Design review: a minibinder against a DUF1266 domain-containing protein from Delftia

The target was a DUF1266 domain-containing protein from the bacterium Delftia; the chain used here may be one domain of it. Every structure and every verdict on binding below came from computer prediction, and none was measured.

Target sequence: MPDGLRQRWFTLDLQRLQAGDDPHAAMAFACARVAFHVRCAWLLGWVDEALHQQILHLNACRARDCFDSWQAFGLAYARGRSQWLARGRADVLGRSVTPEQVQQWVADPRHPWHAMPWQQQAIR

The site combined helices and loops. Its helical part offered a largely nonpolar surface, with F36, V38, C40, A41, L43, L44 and I55 of the target, interrupted by H37 and the positively charged R39. W46 sat in a loop beside it. A second loop, from A90 to V97, carried D91 and R95 among nonpolar residues, and a third region supplied W105, D108, R110 and H111.

The binder was a 93-residue helical minibinder. Its helix 2 and helix 4 covered much of the nonpolar surface, the loop after helix 2 reached towards target W105 and R110, and helices 5 and 6 covered the region around target H37, I55 and W9.

Starting binder sequence: MSELEKKAEKRRKKIFKKIKKLAKKHDFPDSSVSKIWDILVQRAKELRGFNLDLDEVIVLVDEDDVEELFDILVDIFENPDEYFGDFERLINE

Folding the sequences together gives this model.
């Protein structure tokens, strides 16, 4: 993976920050958004499997650069989602991910955030 | 058939009808309808019901969810660089 591509890709969605937004929370939510959006594009045939995996890889790299654990990522994701919705933006299936839900997911042996080590993750 | 099964089947028919309507409106191929259904159900399972049965997950999806999904899918198709960044370079590297 070229390092220059990784660096330019790192700022994706951070250009949409507004005054008062927490950029650390925005990064977590951007990571979750990209994972969902590229899966949609892949399933609909708009991107091939090679591009799908490349985007997931770039996204996982920035998540690991910014967060040290599933709990840190998930709590930031919940905050980032809340600030996204506060700006009047949409999120498909519009259910809030709360700090309590994150703690439940991390603690549940059936959930990927419990079973998969953070350093080996690909956010899907 | 249980009450949950009846509710889920009624919901499935309603949601599929909405997907077909919006797919036609936006010129999506007929083959996209089942894929979009799968996207919605998997998303609902991931966010609200990772440990729920399929019928329980299906009753959590409504027509507004379909409309929101199509808004995003159309935007991704029309503006892939906005969603994935530097799309041309990603393809060529």
């Amino acid at each position: 993976m070229p390092d220059g591509l990784r660096q330019r890709w790192f700022t994706l969605d951070l250009q949409r920050l507004q005054a008062g937004d927490d950029p650390h929370a925005a990064m977590a939510f951007a990571c979750a958004r990209v994972a969902f959006h590229v899966r949609c594009a892949w399933l609909l045939g708009w991107v091939d499997e090679a591009l799908h995996q490349q985007i997931l890889h770039l996204n996982a790299c920035r998540a690991r650069d910014c967060f040290d654990s599933w709990q840190a990522f998930g709590l930031a994701y919940a905050r980032g989602r809340s600030q996204w919705l506060a700006r009047g933006r949409a999120d498909v299936l519009g259910r809030s991910v709360t700090p309590e839900q994150v703690q439940q997911w991390v603690a549940d042996p059936r959930h990927p955030w419990h079973a998969m080590p953070w350093q080996q993750q690909a956010i899907r | 058939m249980s009450e949950l099964e009846k509710k889920a089947e009624k919901r499935r028919k309603k949601i599929f009808k909405k997907i077909k309507k919006l797919a036609k409106k936006h010129d999506f191929p007929d083959s996209s309808v089942s894929k979009i259904w799968d996207i919605l159900v998997q998303r609902a399972k991931e966010l609200r019901g990772f440990n729920l049965d399929l019928d329980e997950v299906i009753v959590l999806v409504d027509e507004d969810d379909v409309e929101e999904l199509f808004d995003i899918l159309v935007d991704i198709f029309e503006n892939p660089d906005e969603y994935f960044g530097d799309f041309e370079r990603l393809i060529n590297e």

Each variant below was built on the current lead, which at first was this starting design, and was compared with it.

1. The first variant carried R48->Y, near the end of helix 2. The binder's R48 sat close to the target's R95, a pairing of like charges that looked unfavorable on paper. The replacement is nonetheless predicted to strongly destabilize the complex, and the starting design remained the current lead. Y48 made only slight contact with R95, and the neighboring binder residue F50 lost its contacts with target W105, D108 and R110. The loss of F50's contacts may account for much of the result, though the contacts do not show why tyrosine caused it.

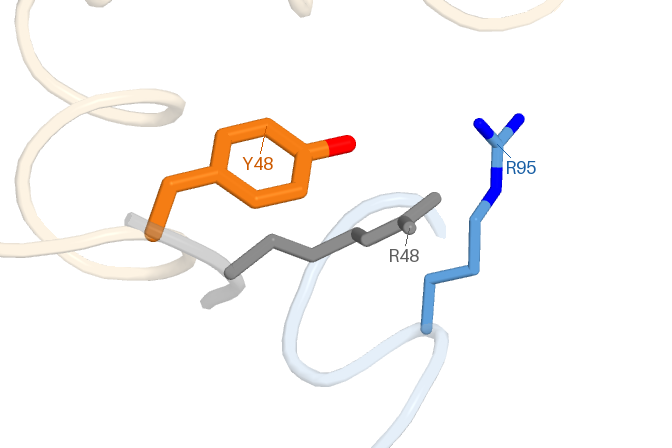
Binder R48->Y beside target R95, with the old side chain in gray, the new one in orange and the target in blue. Only one of the repeated predictions is pictured each time, with dashes for its possible hydrogen bonds; some don't hold up in repeat predictions, and the text doesn't count them.

2. The next variant was L73->D in helix 4, where the binder's leucine lay against target C40 and L44. The modelled interface deteriorated severely, so the lead did not change. D73 could not be placed with confidence, so its new contacts are unknown. A likely reason is that a charged side chain is costly to bury against a nonpolar patch.

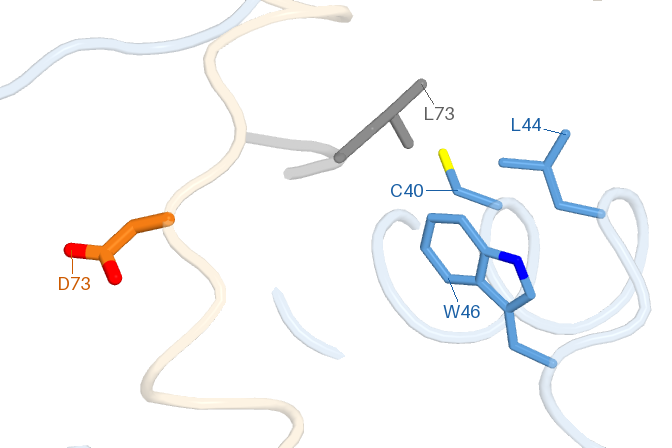
Binder L73->D, near target C40, L44 and W46.

3. This variant joined E46->W in helix 2 + E68->L in helix 4. The binder's E46 formed a salt bridge with target R39, while E68 only grazed target D91, V92 and L93. Together the replacements are predicted to be very harmful, and neither was kept. W46 of the binder touched target Y77 and R124 only lightly, L68 settled against V92, and F50 lost W105 and D108. Losing the charge pairing with R39 probably contributed, but the two replacements cannot be separated here.

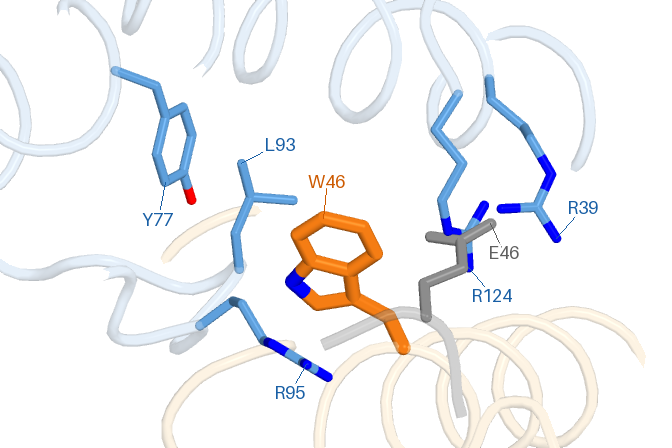
Binder E46->W, with target R39, Y77, L93, R95 and R124.

4. Here I36->W in helix 2 was combined with F77->L at the end of helix 4. I36 had made slight contact with target L44, and F77 had lain against target W46. The pair is predicted to destabilize the complex strongly, and the lead stood. The binder shifted on the target: W36 met L43, L77 reached both L44 and W46, and binder F28 moved from W46 to L44. The larger tryptophan may have forced the shift, but the loss of an aromatic ring at 77 could also have mattered.

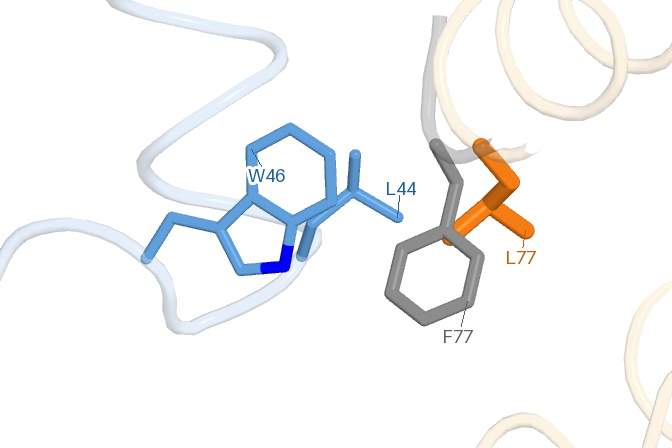
Binder F77->L, near target L44 and W46.

5. The variant F50->Y + F84->E changed the loop after helix 2 and helix 5. F50 touched target W105, D108, R110 and H111; F84 filled a pocket lined by H37, V38, A41 and I55. The modelled interface became much worse, and both replacements were dropped. Y50 kept all four of its predecessor's contacts and added a hydrogen bond to D108, whereas E84 had no lasting contact with the target. That points to the acidic side chain in a mostly nonpolar pocket as the likelier problem, although the pair was not split.

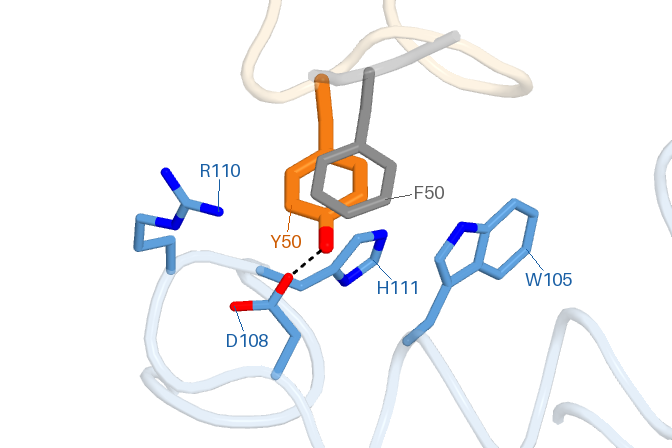
Binder F50->Y, with target W105, D108, R110 and H111.

6. Position 46 was changed again, in E46->M + G85->D. E46 still held its salt bridge with target R39 in the lead, while G85, in the loop after helix 5, had no stable contact. The combination is predicted to be very harmful, and the lead was unchanged. Neither new side chain could be placed confidently. Methionine cannot replace the lost negative charge facing R39, which may be part of the explanation, but a share for G85->D cannot be excluded.

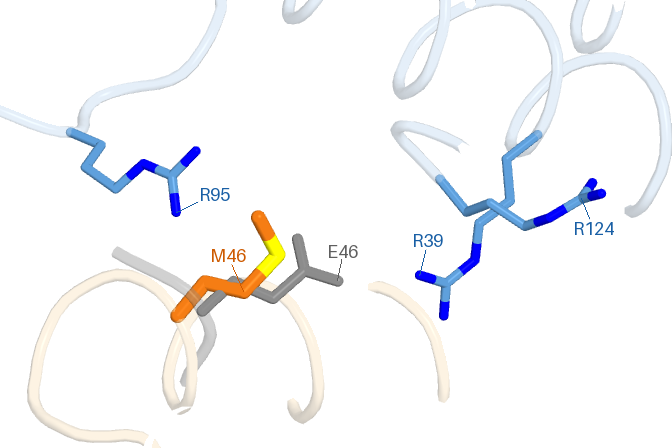
Binder E46->M, near target R39, R95 and R124.

7. F84->Y revisited the helix 5 pocket alone, where F84 touched target H37, V38, A41 and I55. The replacement is predicted to be harmless, with no clear change either way, so F84 stayed in the lead. Y84 kept A41 and I55 and added V47, but no longer touched H37 or V38. Elsewhere the salt bridge between binder D65 and target R95 disappeared. The retained aromatic ring probably explains why the pocket tolerated the change.

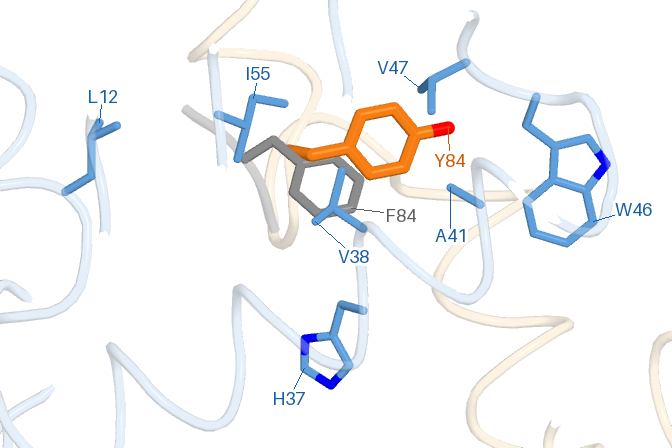
Binder F84->Y, with target L12, H37, V38, A41, W46, V47 and I55.

8. L47->Q altered helix 2 where the binder's leucine made light contact with target Y77, V92, L93, V97 and W105. It is predicted to destabilize the complex plainly, though less than the most damaging variants, and was not carried forward. Q47 formed a hydrogen bond to the backbone of L93 and lay against G94, while F50 lost W105 and N51 lost R110. The added hydrogen bond apparently did not repay placing a polar side chain among mainly nonpolar neighbors.

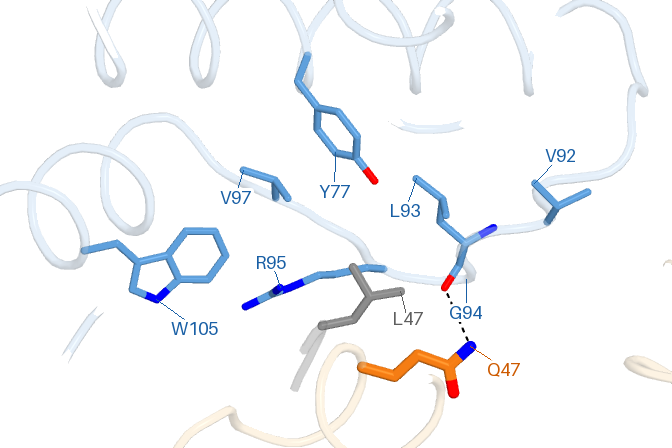
Binder L47->Q, near target Y77, V92, L93, G94, R95, V97 and W105.

9. D86->W replaced an acidic loop residue that had no stable target contact. The computed outcome was about level with the current lead, which was retained. W86 found new surface on target W9 and L12, but the salt bridge between binder D65 and target R95 was lost. Gain and loss may have offset each other; extra aromatic contact alone did not bring a predicted advantage.

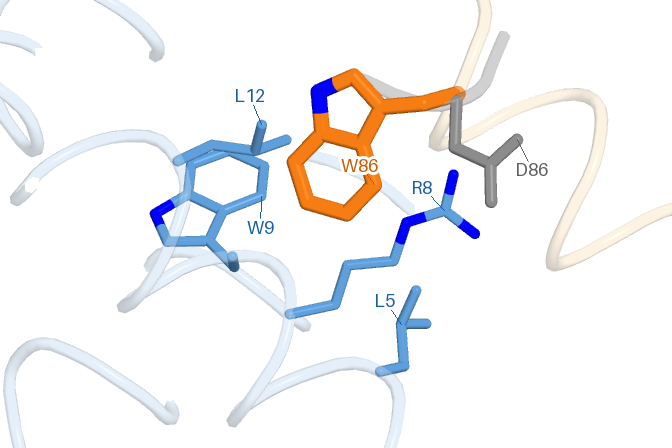
Binder D86->W, with target L5, R8, W9 and L12.

10. K35->R + I39->T changed two neighbors on helix 2. K35 rested against target L44, and I39 touched F36, C40, L43 and L44. The modelled interface deteriorated plainly, and neither replacement was adopted. The binder shifted, R35 made only light contact with L43, and T39 kept L43 alone. Threonine is smaller and more polar than isoleucine, which suits this nonpolar patch less well, though K35->R may have added to the effect.

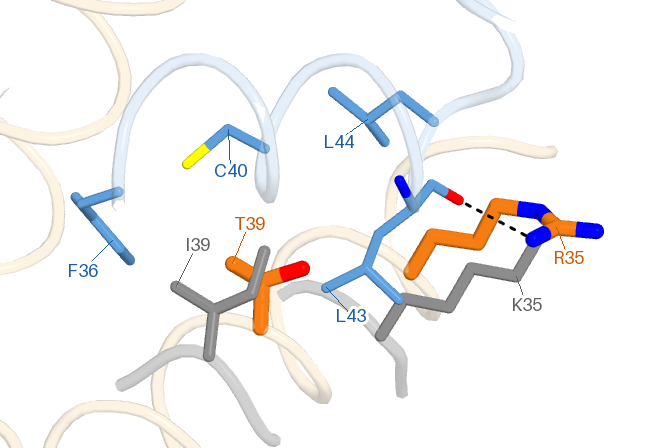
Binder K35->R and I39->T, with target F36, C40, L43 and L44.

11. F28->L + Y83->N paired a loop residue with one in helix 5. F28 lay against target W46, and Y83 against target H37. The variant came out about even with the lead, so neither replacement was carried forward. L28 had only a light touch on W46, whereas N83 formed a hydrogen bond to H37. The polar contact may have compensated for the smaller side chain at 28, but the pair gives no separate verdicts.

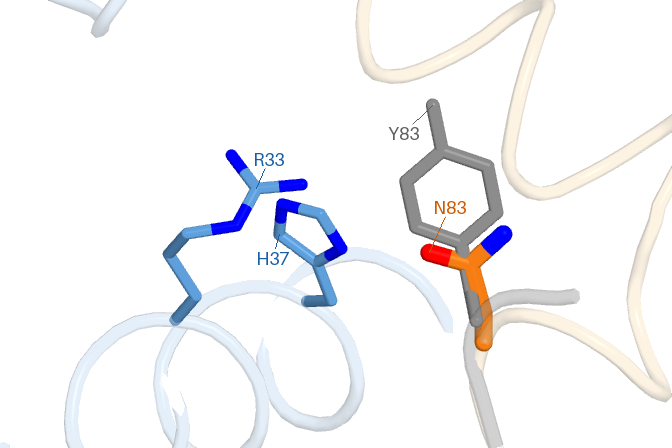
Binder Y83->N, near target R33 and H37.

12. E46->N tested position 46 by itself, again removing the residue that formed a salt bridge with target R39. The replacement is predicted to destabilize the complex strongly, and E46 stayed. N46 made slight contact with R124, the binder shifted, and F50 exchanged W105 and D108 for P112. Asparagine is polar but uncharged, so the likely cause is the loss of the negative charge opposite R39.

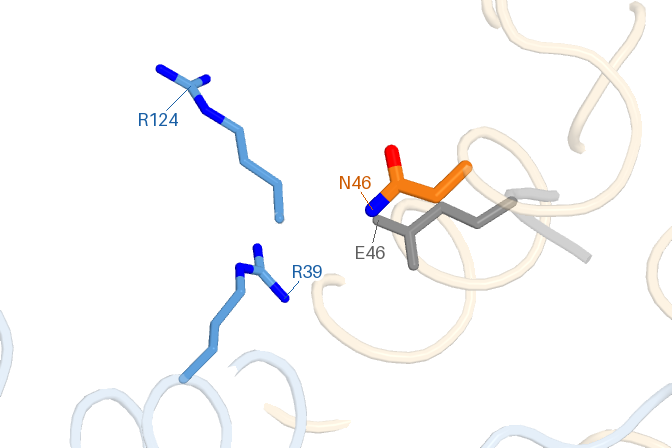
Binder E46->N, with target R39 and R124.

13. I39->V trimmed the helix 2 isoleucine that touched target F36, C40, L43 and L44. The variant is predicted to be plainly harmful, and the lead kept its isoleucine. V39 held F36 and L43 but lost C40 and L44. Valine is nonpolar too, so the smaller size, and the poorer filling of the patch, is the probable reason.

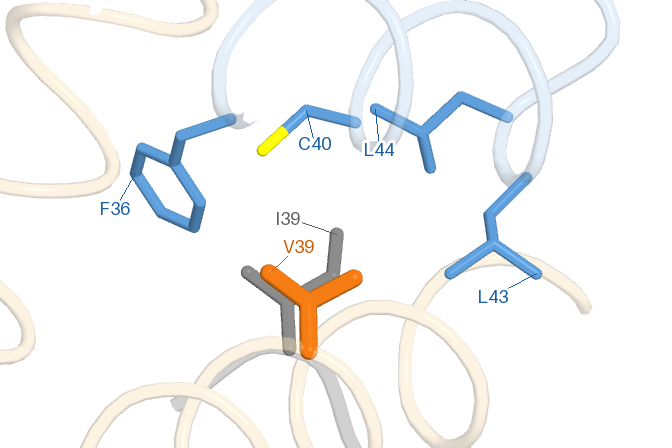
Binder I39->V, with target F36, C40, L43 and L44.

14. F77->Y changed the end of helix 4, where phenylalanine lay against target W46. The modelled interface improved, and F77->Y was carried forward into a new current lead. Y77 still lay against W46, and binder R43 now sat near target R39, a like-charge approach that would not be expected to help. Tyrosine keeps the aromatic ring and adds polarity, which may suit this position, but the contacts alone hardly explain the gain.

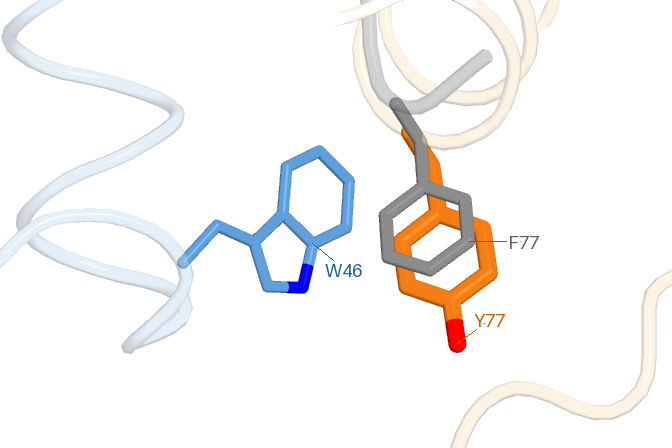
Binder F77->Y beside target W46.

15. Built on that lead, the next variant combined Y77->R + Y83->H. Y77 lay against target W46 and Y83 against target H37. The pair is predicted to stabilize the complex further, and both replacements were carried forward. R77 stayed against W46, and H83 formed a hydrogen bond to H37. Binder E68 also gained a hydrogen bond to the backbone of D91, despite the two acids' like charges, while R43 and R48 lost contact with L93. A positive charge beside an aromatic ring and a polar partner for H37 are both plausible contributors, in unknown proportion.

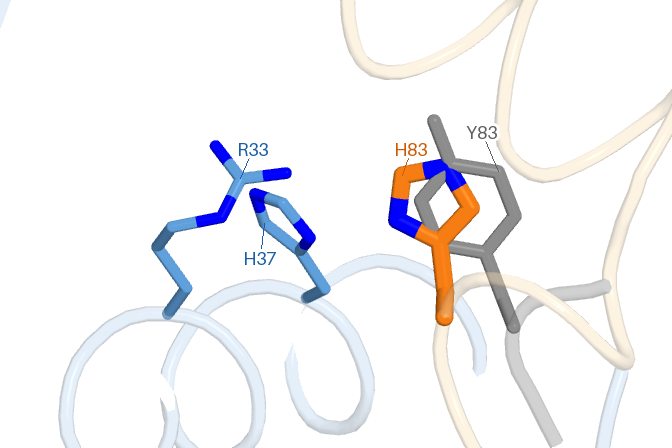
Binder Y83->H, near target R33 and H37.

16. F50->P returned to the loop after helix 2, where F50 touched target W105, D108, R110 and H111. The replacement is predicted to be very harmful, and the lead kept F50. P50 retained only H111. Binder R43 regained a salt bridge with D91, but E68 lost its contacts there. Proline is smaller and has no aromatic ring, which probably left this part of the target poorly covered.

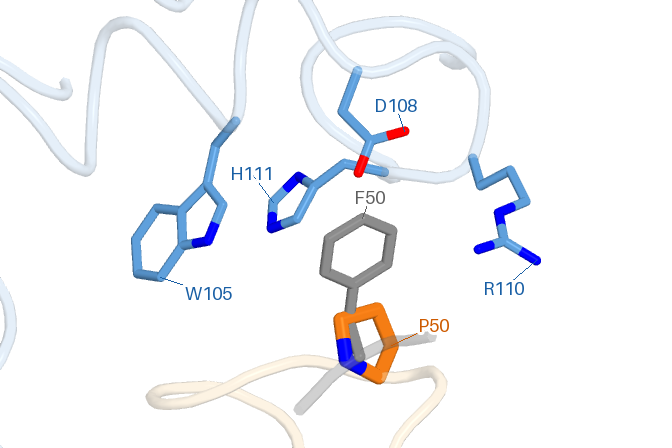
Binder F50->P, with target W105, D108, R110 and H111.

The best design overall was therefore the lead from variant 15: the starting binder with R at 77 and H at 83.

Final binder sequence: MSELEKKAEKRRKKIFKKIKKLAKKHDFPDSSVSKIWDILVQRAKELRGFNLDLDEVIVLVDEDDVEELFDILVDIRENPDEHFGDFERLINE

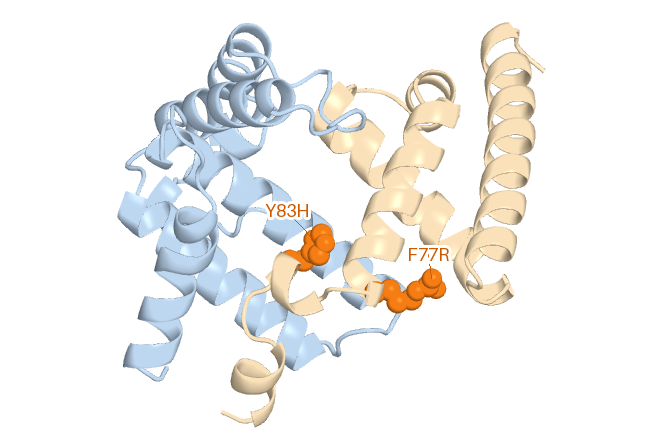
The whole final complex, with the target in pale blue, the binder in pale orange and the changed side chains, R77 and H83, as orange spheres.

What the predictions favor for this target is a nonpolar core with well-placed charge around it. Against target F36, C40, L43 and L44, the binder wants a full-sized nonpolar side chain at 39: valine alone was worse, and threonine was worse in company with K35->R. Leucine suited position 73, where aspartate was strongly unfavorable, and position 47 also preferred leucine to glutamine. At 84, an aromatic ring fits the pocket around A41 and I55. Tyrosine was tolerated there, while glutamate appeared only in a failing pair.

The clearest charge requirement is a glutamate at 46, facing target R39. Asparagine alone was strongly unfavorable, and tryptophan and methionine fared as badly in pairs. R48 also seems worth keeping despite its closeness to target R95, although only tyrosine was tried and the reason remains unclear. By contrast, the salt bridge from D65 to R95 vanished in two variants that stayed level, so it looks less decisive.

At the edges, position 77 accepted polarity beside target W46: tyrosine improved on phenylalanine, and arginine was part of a further improvement. Position 83 can offer a polar partner to target H37, with histidine in the best design, though its own share is unproven. Position 50 needs a broad aromatic side chain to cover W105, D108, R110 and H111, and proline should be avoided. New contact is not enough by itself, as tryptophan at 86 showed; the predictions reward additions that leave the existing core and its charge pairing intact.